# Designing a minibinder for a Lactobacillales relaxase domain protein

The target is a relaxase/mobilization nuclease domain-containing protein from Lactobacillales, or possibly one domain of it.

Target sequence: PTWKDQIRQAVDHTMQNPLIRDFQAFQADLKQQAVKVWERGKHLTYQLLGTNYKSRGTKLGLDYEKETIFNELASRQTQARINQQPVRTINATIDPAQSNPGRTPKLPGHSDSTASHS

Starting binder sequence: MLMMVLKMVKYIYESNSSYEIISMLMNAVYNAYSMYFSWDEKKIIRRAMQKYKRRARRAEAKRNGLPVPEEDQQ

The two are predicted to dock like this:
Amino acid sequence: PTWKDQIRQAVDHTMQNPLIRDFQAFQADLKQQAVKVWERGKHLTYQLLGTNYKSRGTKLGLDYEKETIFNELASRQTQARINQQPVRTINATIDPAQSNPGRTPKLPGHSDSTASHS
Amino acid sequence: MLMMVLKMVKYIYESNSSYEIISMLMNAVYNAYSMYFSWDEKKIIRRAMQKYKRRARRAEAKRNGLPVPEEDQQ
């Protein structure tokens, strides 16, 4: 595997973890795999730590471009907020239950789910 | 949701250029179902969308009498 393949594999490994939901987490996980990433204008640049081998995401492929990565992380963050337990509205109820469709009300525009309706 | 996507596919396919329509439909499916796809699955979908976008650009160039770039001939 080439040094570019090593970077691709590291990014794939990071992105295969759905808990990576923002750029800081993305950077931290890549750093644990000896890959540094940073924003440079409209591009992401990746570098194997301890080497001079660096490449823009566009050179690595569509999946590694800034737009692709940022769109995915933003999507994950949005989904996490949708699934987020109602700590700010009720309390920290068990995660599987809060994301389960076993309750009647929808949260947007409906207050009954917070009114202790049973 | 799947029925809505299938209806859009059929409607657009009957109406227009297949490459542009397929690319648009794949993008719509990708966005509508993004929470259900793994990273690896999304990579496959992105490649397919890119393929159809290239074919759409090739078809547009041919309609306009323009040369087709080598990267778009696949």

All structures and binding outcomes here are computed rather than measured.

## Binder helix 2 and the loop near the C-terminus

How would binding shift if the binder took on A28S, in helix 2?

Prediction: It would probably strengthen. Serine adds a hydroxyl, but neither residue holds a steady contact with the target, so the contacts leave the gain unexplained. This variant becomes the running best.

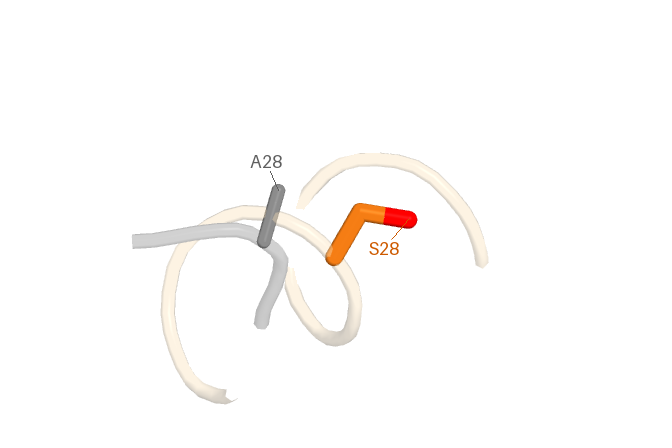
A28S, with the old side chain gray and the new one orange; target residues, blue in close-ups, are too distant to appear here. Only one of the repeated predictions is pictured each time, with dashes for its possible hydrogen bonds; the description keeps to bonds found in a majority of the models.

Imagine a variant that differs from the running best only by the loop change V68P. How would its affinity compare?

Prediction: Lower affinity. Neither residue engages the target. Proline restricts the backbone and might distort the loop, though that is only an inference. Valine stays.

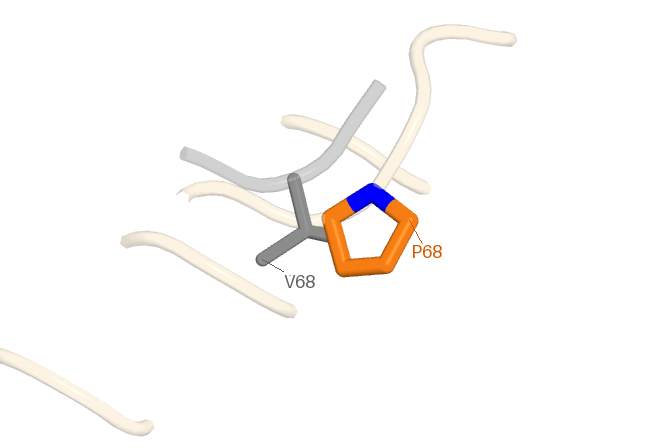
V68P, with the old binder laid onto the new pose and no target residue nearby.

## Helix 3 and the target surface around D12 and D63

What would you expect from R46N, in the binder's helix 3?

Prediction: Weaker binding, likely. Arginine forms a salt bridge with target D63 and rests against target L62 and T68. Asparagine, shorter and neutral, only grazes them, which suggests that reach and charge matter here. R46 is kept.

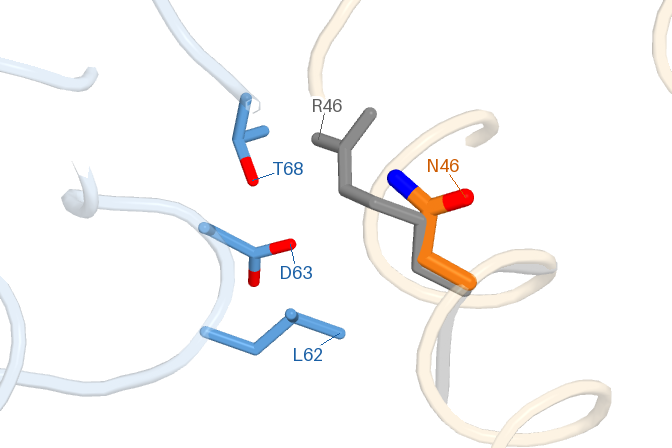
R46N beside target L62, D63 and T68.

Should you worry that W39Y, in the same helix, might wreck binding?

Prediction: Yes, binding is expected to worsen. Tryptophan hydrogen-bonds to target D12 and lies against target D12, M15, Q16, D63, I69 and E72. Tyrosine loses the hydrogen bond and retains only M15, Q16 and E72, its smaller ring apparently unable to span the patch. W39 stays.

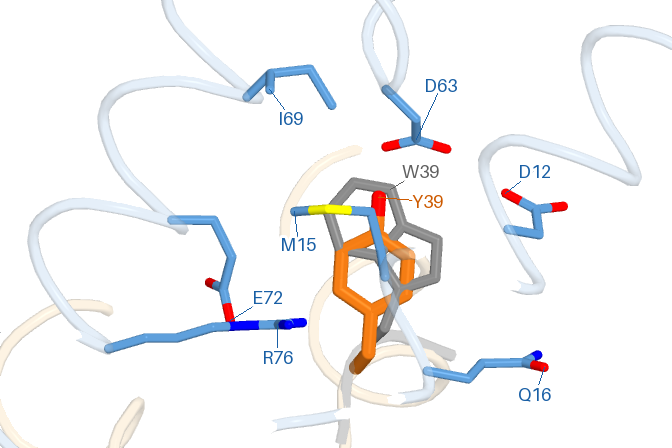
W39Y among target D12, M15, Q16, D63, I69, E72 and R76.

How would binding respond if the binder took on D40E?

Prediction: It would likely weaken. Aspartate sits against target Q16 and hydrogen-bonds to it. The longer glutamate keeps the bond but loses the packing and brings its negative charge near target D12, where repulsion is plausible. The change is dropped.

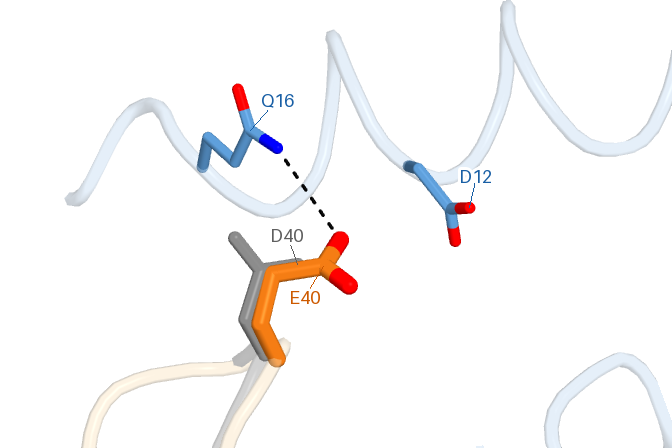
D40E with target D12 and Q16.

Suppose the running best is altered only by R46K. How would its affinity compare?

Prediction: Much lower affinity. Lysine is still positive, yet it loses the salt bridge to target D63 and merely brushes target L62 and T68. The site seems to need arginine's longer reach and broad guanidinium group, and R46 remains.

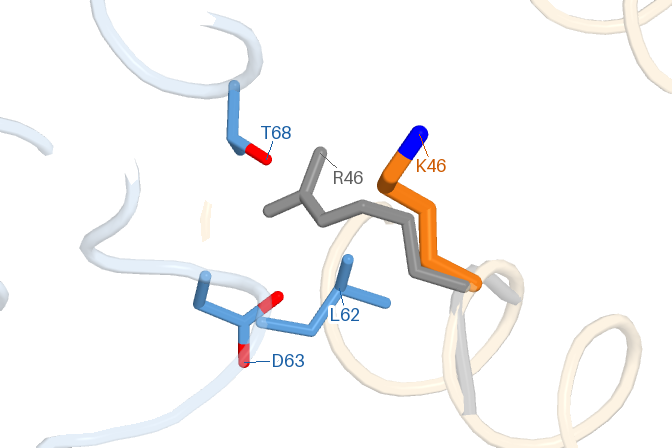
R46K near target L62, D63 and T68.

What would you expect if K43Q were applied to the binder?

Prediction: Weaker binding, probably. Lysine lies along target D12 and D63, forming a salt bridge with D12 and a hydrogen bond with target Y64. Glutamine hydrogen-bonds to both aspartates and still rests on D63, but a neutral amide appears to be a poor substitute for a charge between these acids. K43 stays.

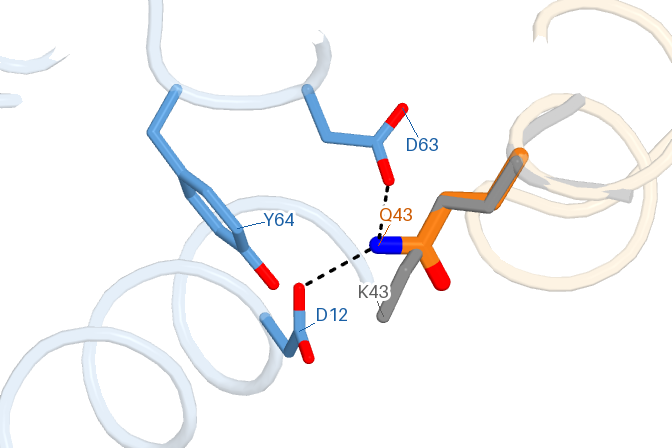
K43Q with target D12, D63 and Y64.

## Along helices 2 and 3

Is there reason to fear that A48V, in helix 3, might spoil binding?

Prediction: No, it should enhance it. Neither residue makes lasting contact with the target, and binder R46 even stops packing against target L62, so the contacts do not explain the gain. Valine's extra bulk might improve packing within the binder. A48V joins A28S in the running best.

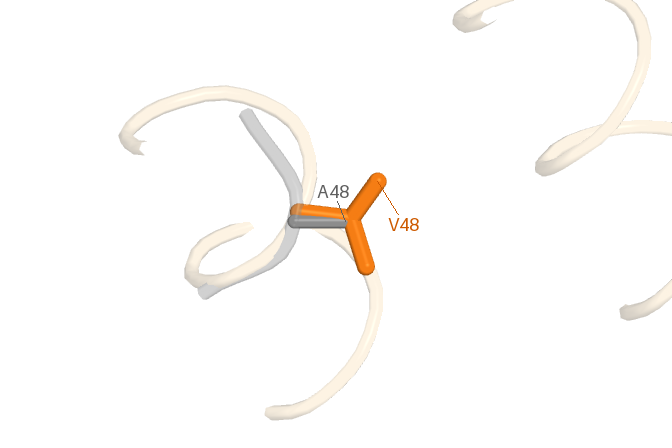
A48V, with no target residue close enough to draw.

How would binding shift with K43F in the binder?

Prediction: It would likely weaken sharply. This variant cannot be placed on the target with confidence, so its contacts are unknown. A nonpolar ring cannot reproduce lysine's salt bridge to target D12 or hydrogen bond to target Y64, and presumably suits this acidic site badly. The change is discarded.

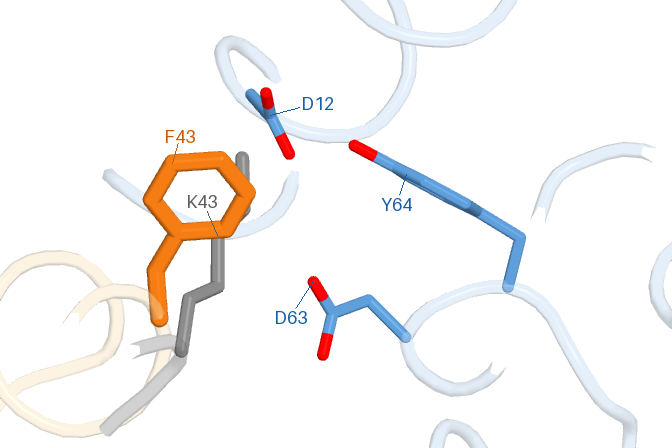
K43F shown with target D12, D63 and Y64.

Picture the running best with only S28A, which restores the original alanine in helix 2. How would its affinity compare?

Prediction: Much lower affinity. The direction agrees with the earlier gain from serine, now with V48 present. Again neither residue has a steady target contact to explain the difference. S28 is kept.

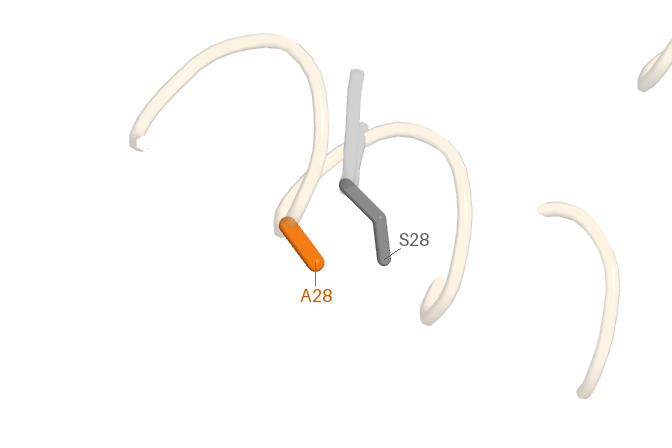
S28A, with no target residue in range.

What would you expect from R46N now that the binder carries V48?

Prediction: Weaker binding, as before. Arginine here pairs with target D63 and leans on target T68, whereas asparagine scarcely reaches those residues or target L62. The lost salt bridge is again a likely cause, and R46 stays.

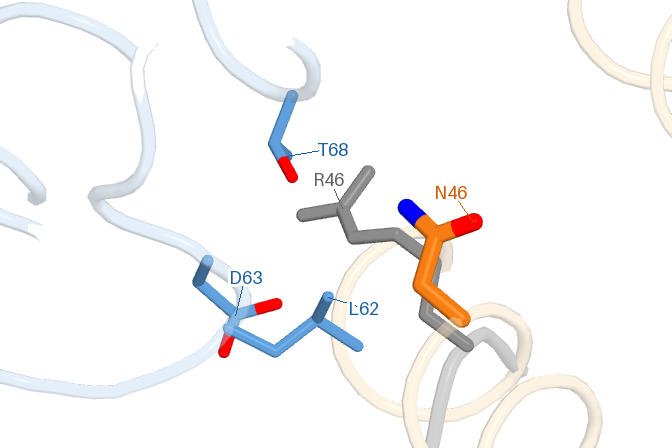
R46N alongside target L62, D63 and T68.

Should you be concerned that Q50L, a helical turn further on, might harm binding?

Prediction: Yes, binding is expected to worsen greatly. Glutamine rests against target L62, while leucine, although hydrophobic, finds no steady contact. Binder R46 regains its packing against L62, apparently without making up the loss. Q50 remains.

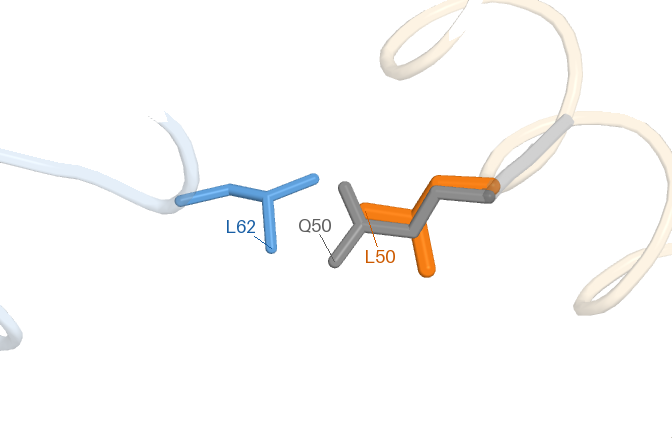
Q50L with target L62.

How would binding move if helix 3 took on K42R?

Prediction: It would probably weaken a great deal. Both lysine and arginine lie against target E72 and form a salt bridge with it, so the contacts do not account for the drop. Even a conservative change can be costly, and K42 stays.

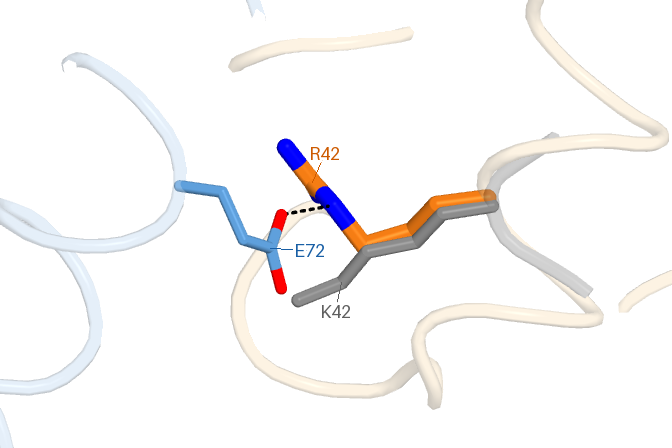
K42R beside target E72.

Imagine that K43M is the only difference from the running best. How would affinity compare?

Prediction: Far lower affinity. Methionine resembles lysine in shape and still lies along target D12 and D63, but the salt bridge to D12 and hydrogen bond to target Y64 disappear. Nearby, binder R46 replaces binder Q50 against target L62. Shape without charge seems insufficient, and K43 is retained.

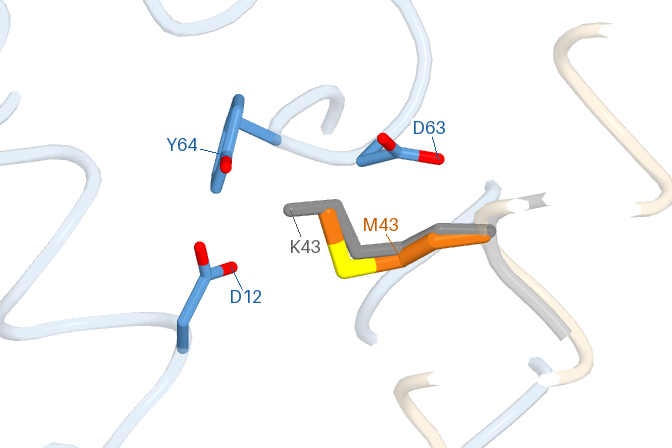
K43M with target D12, D63 and Y64.

What would you expect if S28K were applied to helix 2?

Prediction: Roughly unchanged binding. Lysine, like serine, makes no steady target contact. Since both fare better than alanine, this position may prefer a polar side chain, though the contacts cannot say why. The running best keeps S28.

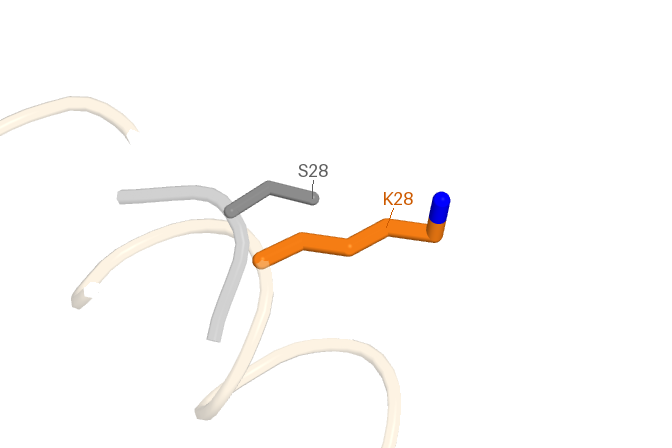
S28K, with no target residue near enough to show.

Should you worry that M35D, also in helix 2, might wreck binding?

Prediction: No, it seems to leave binding alone. Methionine only skims target Q79, while aspartate settles against it without evident benefit. A similar outcome from such different side chains suggests that this position contributes little. M35 stays.

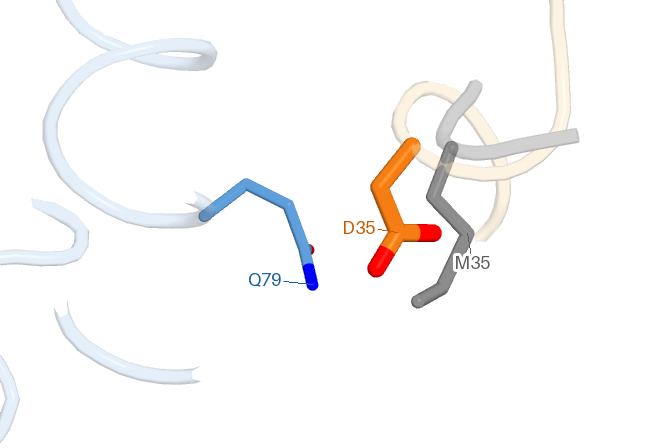
M35D next to target Q79.

## The charged face of helix 3

How would binding shift if the binder took on K43R?

Prediction: It would probably stay about the same. Arginine keeps the packing against target D12 and D63 and the salt bridge to D12, and trades the hydrogen bond to target Y64 for a salt bridge to D63. Together with the losses for glutamine, phenylalanine and methionine, this points to positive charge as the key property. With no clear gain, K43 remains.

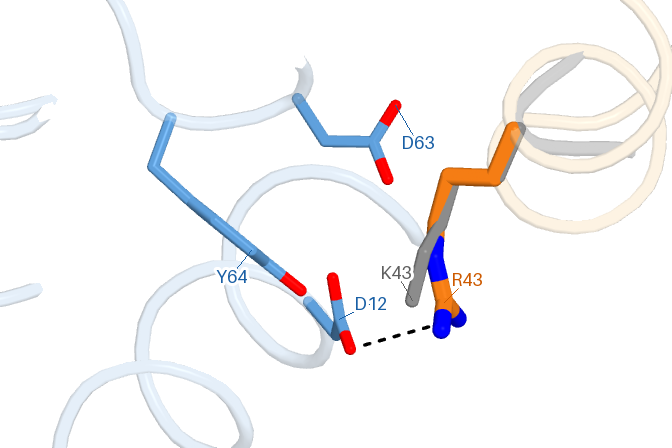
K43R among target D12, D63 and Y64.

Consider a variant that departs from the running best only by D40Q. How would its affinity compare?

Prediction: Much lower affinity. The hydrogen bond to target Q16 is lost, glutamine hardly meets target D12 or Q16, and binder W39 also loses its packing against Q16. As glutamate fares poorly too, aspartate's short length may be what suits this spot. D40 stays.

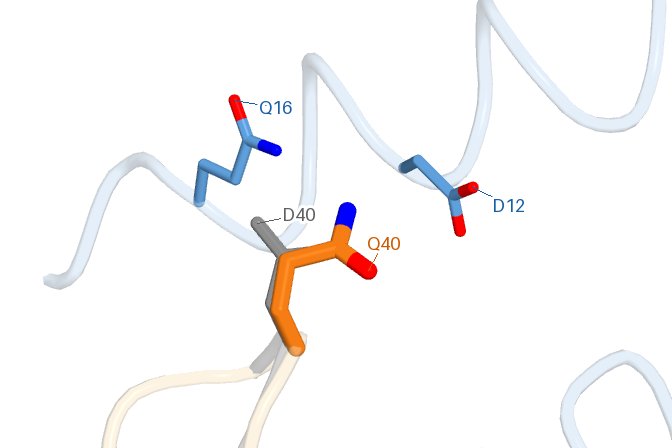
D40Q near target D12 and Q16.

What would you expect from R46K in the binder that carries V48?

Prediction: Much weaker binding, likely. Lysine rests on target L62 but gives up arginine's salt bridge to target D63 and its contact with target T68. Once more, positive charge alone appears insufficient here, and R46 is kept.

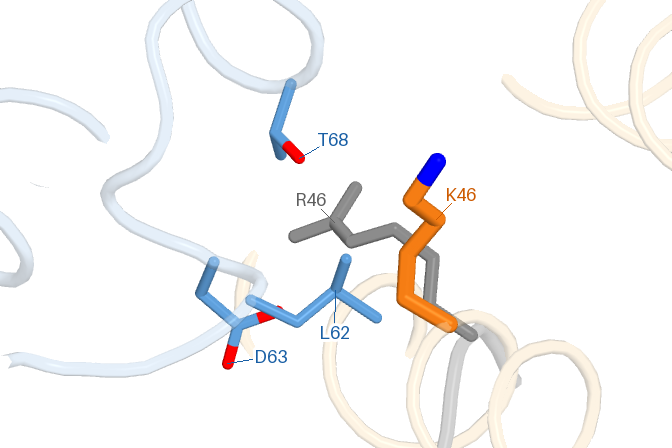
R46K with target L62, D63 and T68.

## The whole interface

The best design overall carries A28S and A48V. It is predicted to bind far better than the starting binder, and its interface is modelled with confidence.

Final binder sequence: MLMMVLKMVKYIYESNSSYEIISMLMNSVYNAYSMYFSWDEKKIIRRVMQKYKRRARRAEAKRNGLPVPEEDQQ

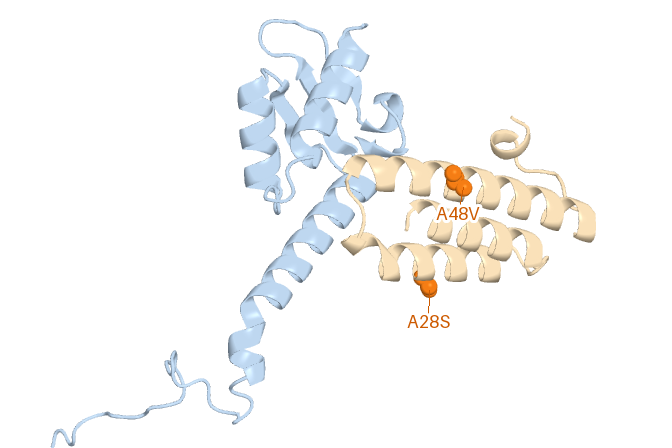
The final complex, with the target pale blue, the binder pale orange and the side chains changed by A28S and A48V as orange spheres.

The predictions favor a binder whose helix 3 presents a large aromatic ring and positive charges to an acidic, helical target surface. Binder position 39 does best with tryptophan, which covers a broad patch and hydrogen-bonds to target D12, and position 40 with a short aspartate directed at target Q16. Position 42 favors lysine against target E72, while position 43 accepts lysine or arginine between target D12 and D63. Position 46 favors arginine for target D63 and T68, and position 50 glutamine against target L62.

Away from the contacts, the predictions prefer serine or lysine at binder position 28 and valine at 48 over alanine, for reasons that remain unclear. Position 35 tolerates methionine or aspartate.

The changes to avoid in the binder, on these predictions, are tyrosine at 39, longer side chains at 40, neutral ones at 43, shorter ones at 46, leucine at 50 and proline at 68. Lysine and arginine should not be assumed interchangeable: swapping them is predicted to be harmless at 43 but very costly at 42 and 46.